Engineer: The target is a putative pre-16S rRNA nuclease from Clostridia.

Target sequence: MKRFLGIDYGDARTGIAITDALGITAQGLETINNKGSDKIILKRLDELFSQYDVDTIVIGRPINMNGTESERTETTDKFIHKLKCKYNNMKIEIIDERLTTVAAHKTMNFLDVNKYKKKNIVDTISAVYILETYLNKMKNS

Starting binder: SENEDMLRFLQEEADALMRDMAETRRKIEAARGKDADRVRDLEEYLEGLEIMLRVVEMFMDQYRAQ

Folding the sequences together gives this model.
């Protein structure tokens, strides 16, 4: 069974998505409340990898709409480096968020207004989007 | 209810995405044959909108199943 796992890395909250066992469709899995600690994310990923047969991590890389890098870009790159070091036997694929950041931003702002009502599904929508973007690229390659 | 409120907000986002997609398709046709780089950029943007619409619809289905 080959599953892909999508990550929307954030400082306080990190969204997780996963594909079905065939690697065809994505769904939201959870939101990790990491509170500025990458160790919390990595510990949770260890647990998820023991539960699901994952061979590929897909992670979004935030870039400003004008193509420049930000502090969030730098922080995400440091986390990606930690992923590569810890999970060196996995494929790590990076999705450039520049082209779709406006649409994702609109959706996240909308869902932030309602986050107290449906936190786990709403909080994972960005991770699902990142994973679906990768799956769409796979179809075209 | 909270599910109905979320479904209404998700439907509004889906409608906005479809409107953006229609406008993007018009921009592509206006640039076709004139600016190939612009057409390629617009086509990539449209693909992103299509993916996001599919994601929004998946979440709507999940709320409907609850």
């Amino acid at each position: 069974m080959k599953r892909f796992l999508g990550i929307d890395y954030g400082d306080a909250r990190t969204g997780i998505a996963i594909t079905d066992a065939l690697g065809i469709t994505a769904q939201g899995l959870e939101t990790i409340n990491n509170k500025g600690s990458d160790k919390i994310i990595l510990k949770r990923l260890d647990e998820l990898f023991s539960q699901y047969d994952v061979d590929t991590i897909v992670i979004g890389r935030p870039i400003n709409m004008n193509g420049t890098e930000s502090e969030r870009t730098e922080t995400t790159d440091k986390f990606i480096h930690k992923l590569k070091c810890k999970y060196n036997n996995m494929k790590i694929e990076i999705i450039d968020e520049r082209l779709t950041t406006v649409a994702a931003h609109k959706t996240m702002n909308f869902l932030d207004v309602n986050k107290y009502k449906k936190k786990n599904i709403v909080d994972t929508i960005s991770a699902v989007y990142i994973l679906e973007t990768y799956l769409n690229k796979m179809k075209n390659s | 209810s909270e599910n109905e409120d979320m479904l209404r907000f998700l439907q509004e986002e889906a409608d906005a995405l479809m409107r953006d997609m229609a406008e993007t398709r018009r921009k592509i046709e206006a640039a076709r044959g004139k600016d190939a780089d612009r057409v390629r950029d617009l086509e990539e943007y449209l693909e992103g909108l299509e993916i996001m619409l599919r994601v929004v619809e998946m979440f709507m289905d999940q709320y409907r199943a609850q």

Analyst: Every structure and binding outcome here is a prediction, with no measured affinity behind it.

Engineer: The first mutant has tryptophan in place of Glu13, a first-helix binder residue that hydrogen-bonds to the target's Thr107 and touches Phe110. What happens?

Analyst: It is expected to be a much stronger binder and becomes the working design. The binder settles differently, and Trp13 keeps the hydrogen bond while reaching the target's Val122 and Ile125. Its large ring probably covers nonpolar surface that glutamate suits poorly.

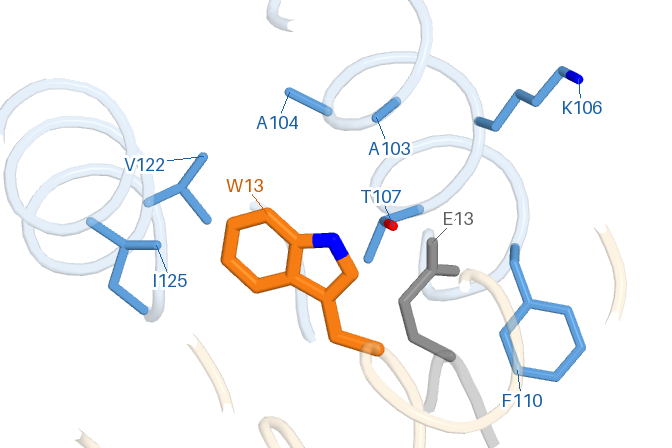
Tryptophan in place of Glu13 near Thr107, Val122 and Ile125, with the old side chain gray, the new orange and target residues blue. Throughout, dashed lines are the polar contacts of just the one model drawn; the description keeps to bonds found in a majority of the models.

Engineer: What about valine in place of Asp5 with serine in place of Phe9? Asp5 grazes the target's Lys118, while Phe9 rests against Leu111, Lys118 and Val122.

Analyst: The pair is predicted to impair binding. Val5 meets the target's Val113, but Ser9 only skims the surface. Losing the ring may matter, though neither mutation is isolated.

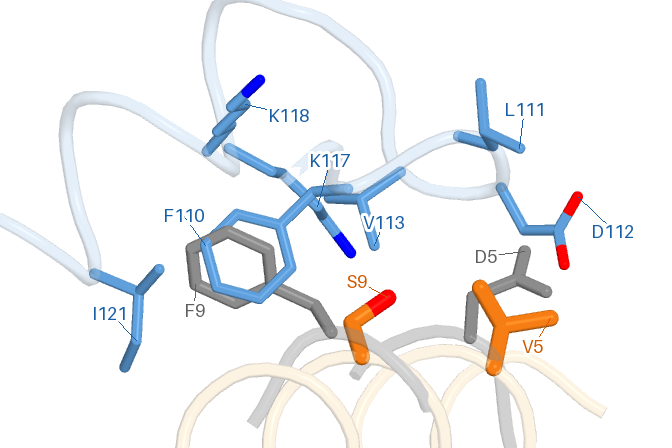
Valine in place of Asp5 and serine in place of Phe9, near the target's Leu111, Val113 and Lys118.

Engineer: And aspartate in place of Glu12, which touches the target's Leu111, plus phenylalanine in place of second-helix Val56, which brushes its Ile125?

Analyst: Together they are predicted to be harmful. Asp12 loses contact, and Phe56 leans on the target's Ile125 while the binder's Trp13 leaves it. The new ring may crowd the tryptophan, but either mutation could be responsible.

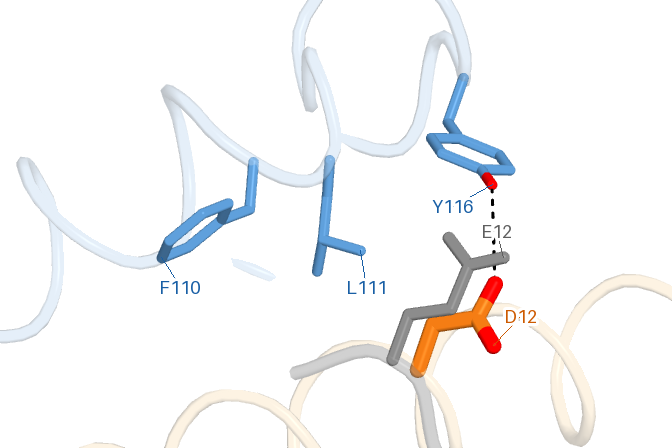
Aspartate in place of Glu12, near the target's Phe110 and Leu111.

Engineer: Second-helix Met52 lies against the target's Tyr129. How does phenylalanine in place of Met52 fare?

Analyst: It is predicted to be harmless, with no clear gain, so methionine stays. Phe52 touches the target's Ile125 as well as Tyr129. Either nonpolar side chain seems adequate.

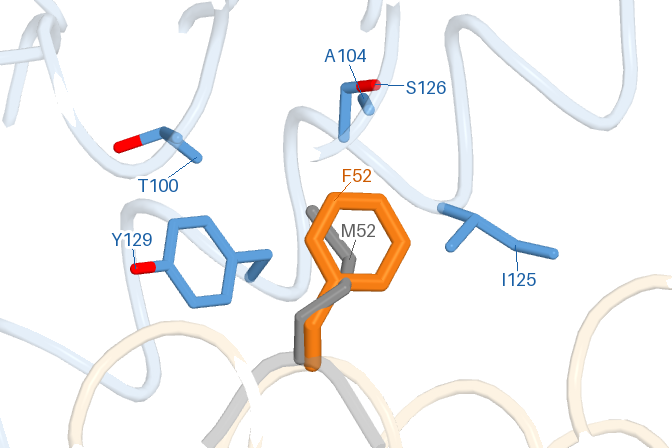
Phenylalanine in place of Met52, near the target's Ile125 and Tyr129.

Engineer: Next is alanine in place of Val55, which sits against the target's Val128, Tyr129 and Glu132.

Analyst: That mutant is expected to be a weaker binder. Ala55 retains only the target's Val128, suggesting that a methyl group is too small to fill the space against that helix.

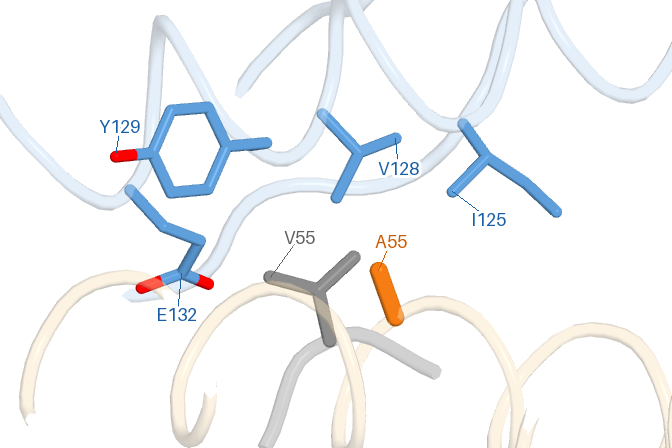
Alanine in place of Val55, near the target's Val128, Tyr129 and Glu132.

Engineer: Suppose we combine methionine in place of Phe9 with leucine in place of Met58? Phe9 touches the target's Leu111, Lys118 and Val122, and Met58 grazes Ala26 and Glu132.

Analyst: The combination is predicted to be harmful. Met9 keeps only the target's Leu111, and Leu58 has no lasting contact. A flexible chain may replace the ring poorly, though position 58 could contribute too.

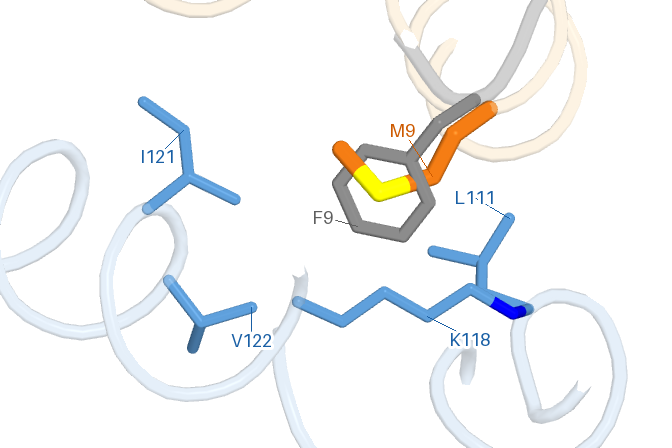
Methionine in place of Phe9, near the target's Leu111, Lys118 and Val122.

Engineer: What does methionine in place of Leu17 do? The leucine has no consistent contact with the target.

Analyst: Predicted binding is essentially unchanged, and leucine stays. Met17 also stays clear of the target, which probably explains the indifference.

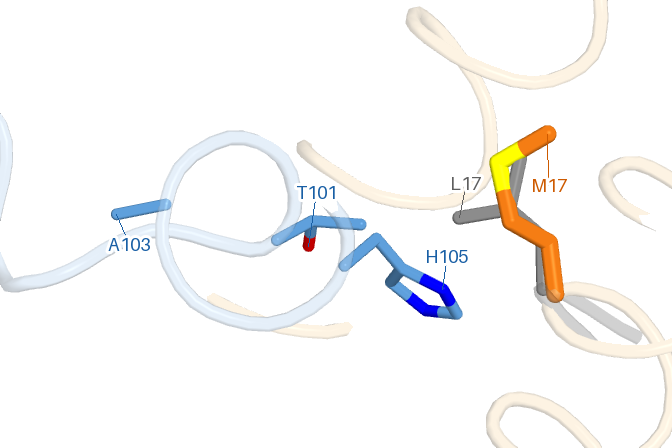
Methionine in place of Leu17, near the target's Thr101, Ala103 and His105.

Engineer: How about glutamine in place of Glu12, the residue against the target's Leu111?

Analyst: It is predicted to be harmless but no better, so it is not kept. Gln12 only brushes that leucine. The negative charge seems dispensable here.

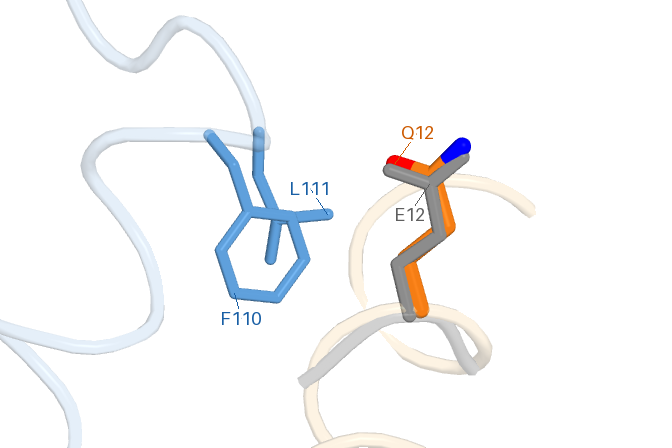
Glutamine in place of Glu12, near the target's Phe110 and Leu111.

Engineer: Leu10 makes glancing contact with the target's Ile125. What follows from glycine in place of Leu10?

Analyst: A weaker binder is expected. Gly10 loses that contact, the binder's Phe9 leaves the target's Val122, and the binder's Phe59 leaves Thr124 and Val128. Leucine may brace these neighbours, and glycine tends to destabilize helices.

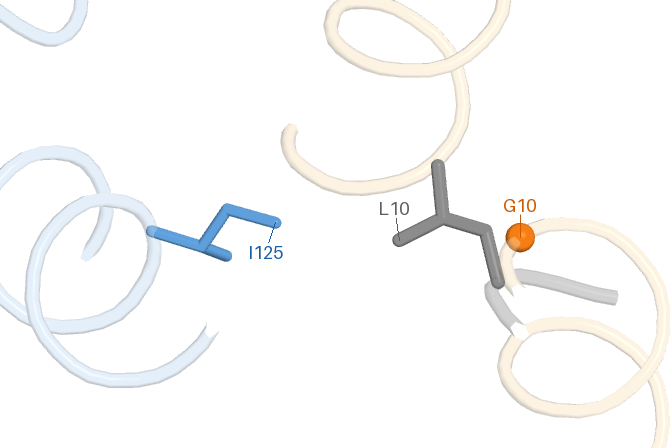
Glycine in place of Leu10, near the target's Ile125.

Engineer: And arginine in place of Ile51, which rests on the target's Tyr129?

Analyst: Predicted binding hardly changes, so isoleucine stays. Arg51 keeps that contact and hydrogen-bonds to the target's Thr133, while the binder's Glu44 loses its salt bridge to the target's Arg98. Gain and loss may cancel.

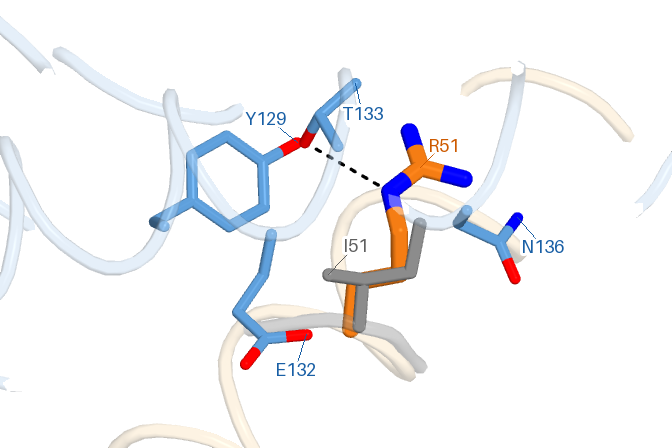
Arginine in place of Ile51, near the target's Tyr129 and Thr133.

Engineer: Trp13 touches the target's Thr107, Val122 and Ile125. What about serine in place of Trp13?

Analyst: It is predicted to impair binding severely. Ser13 touches only the target's Phe110, and is presumably too small and polar to cover the nonpolar patch.

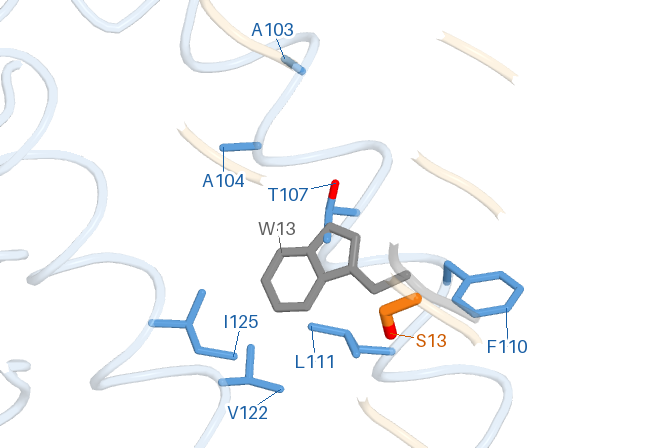
Serine in place of Trp13, near the target's Thr107, Phe110, Val122 and Ile125.

Engineer: And histidine in place of Trp13, starting from those same contacts?

Analyst: This too is expected to be a much weaker binder. The binder repositions, and His13 hydrogen-bonds to the target's Thr107 and touches Lys106 and Phe110, but misses Val122 and Ile125. Glutamate also made that hydrogen bond, so tryptophan's advantage likely lies in its nonpolar reach.

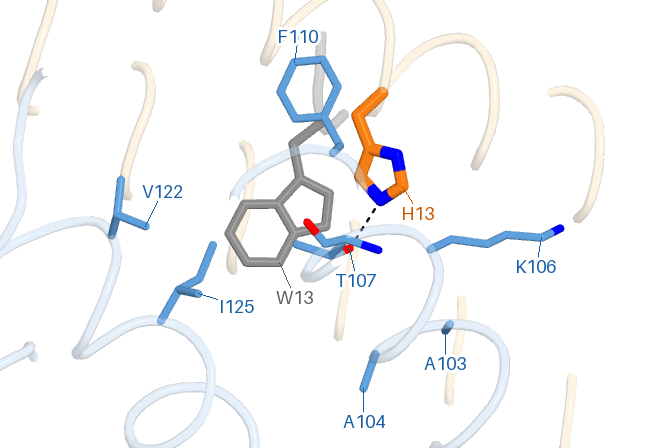
Histidine in place of Trp13, near the target's Lys106, Thr107, Val122 and Ile125.

Engineer: Now take tyrosine in place of Phe9 with proline in place of Glu47. Phe9 lies against the target's Leu111, Lys118 and Val122, and Glu47 skims Asn136.

Analyst: The pair is predicted to be very harmful. Tyr9 preserves the ring's contacts, while Pro47 makes no lasting ones. Proline may disrupt the second helix, since it lacks a backbone amide hydrogen, but tyrosine cannot be cleared.

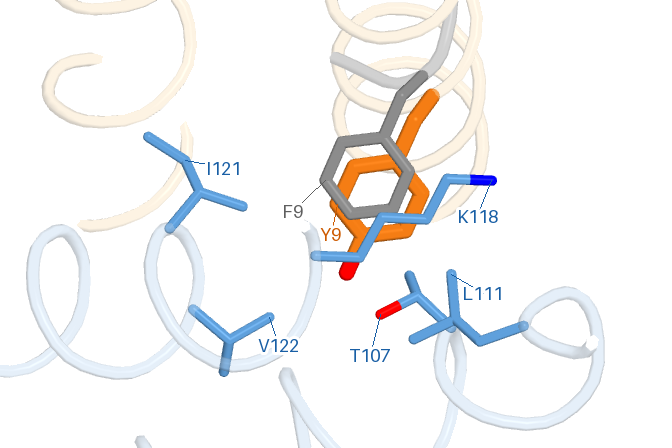
Tyrosine in place of Phe9, near the target's Leu111, Lys118 and Val122.

Engineer: What about phenylalanine in place of Tyr45 with arginine in place of Gly48, both on the second helix? Tyr45 touches the target's Met65 and Leu99 and hydrogen-bonds to Lys106. Gly48 grazes Leu99 and Tyr129.

Analyst: These are predicted to improve binding, and both enter the working design. Phe45 gives up the hydrogen bond but touches the target's Met65, Arg98 and Leu99. Arg48 hydrogen-bonds to the backbone of the target's Asp96 and lies along Tyr129 and Thr133, despite the like charge of Lys137 nearby. Arginine may fill space glycine left empty, though the credit cannot be divided.

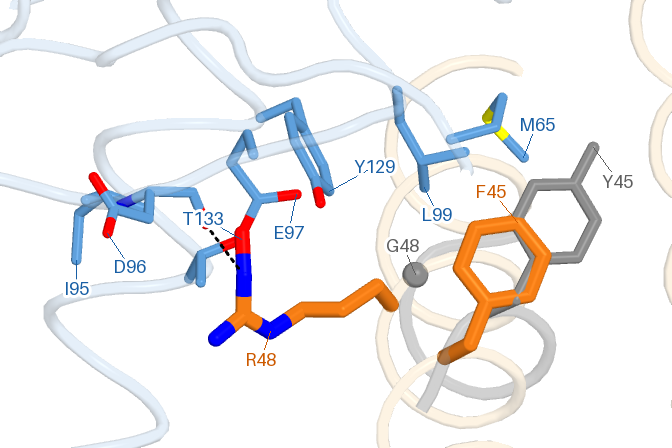
Phenylalanine in place of Tyr45 and arginine in place of Gly48, near the target's Met65, Asp96, Leu99 and Tyr129.

Engineer: Phe9 now contacts the target's Leu111, Lys118, Ile121 and Val122. How does asparagine in place of Phe9 do?

Analyst: It is expected to be a far weaker binder. Asn9 only skims the target's Leu111 and Lys118. This mutation stands alone, and it suggests that a small polar amide cannot replace the ring's nonpolar packing.

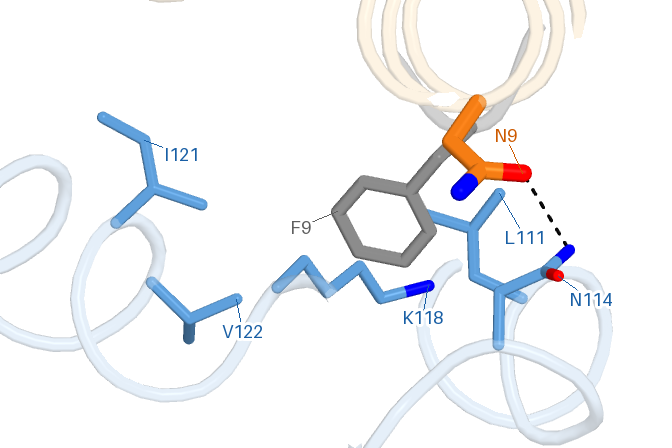
Asparagine in place of Phe9, near the target's Leu111, Lys118, Ile121 and Val122.

Engineer: And glutamate in place of Ala16, a first-helix residue with no regular target contact?

Analyst: It is predicted to be helpful and joins the working design. Glu16 forms a salt bridge with the target's Lys106, which the binder's Asp20 relinquishes. Glutamate may be better placed for that charge, and new contacts from the binder's Glu2 to the target's Lys117, and Asp5 to Asn114, could also help.

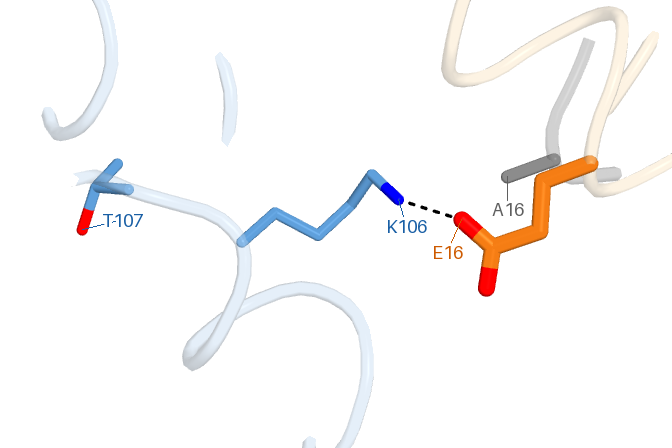
Glutamate in place of Ala16, near the target's Lys106 and Thr107.

Engineer: Which design is best overall?

Analyst: The one combining Trp13, Glu16, Phe45 and Arg48. It is expected to be a much stronger binder than the start, and its interface is predicted with confidence.

Final binder: SENEDMLRFLQEWADELMRDMAETRRKIEAARGKDADRVRDLEEFLERLEIMLRVVEMFMDQYRAQ

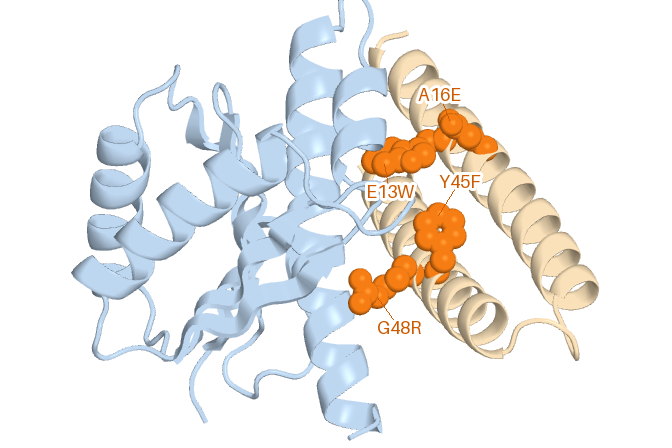
The final complex, with the target pale blue, the binder pale orange and side chains that differ from the start as orange spheres.

Engineer: So what does this target want from a binder?

Analyst: The predictions favor large nonpolar side chains against the target helix carrying Ile121, Val122, Ile125 and Val128. On the binder, that means tryptophan at 13 and phenylalanine at 9, supported by Leu10 and Val55. The binder's Phe59 lies there too, though no mutant tests it.

Around that core, they favor glutamate at binder position 16, facing the target's Lys106, and the pairing of Phe45 with Arg48, near the target's Leu99 and Asp96. Binder positions 12, 17, 51 and 52 each tolerate the single substitution tried alone there.

The predictions argue against small or polar replacements at 9 and 13, trimming the side chains at 10 and 55 and, less certainly, proline within the second helix. An added hydrogen bond or contact does not by itself ensure better predicted binding.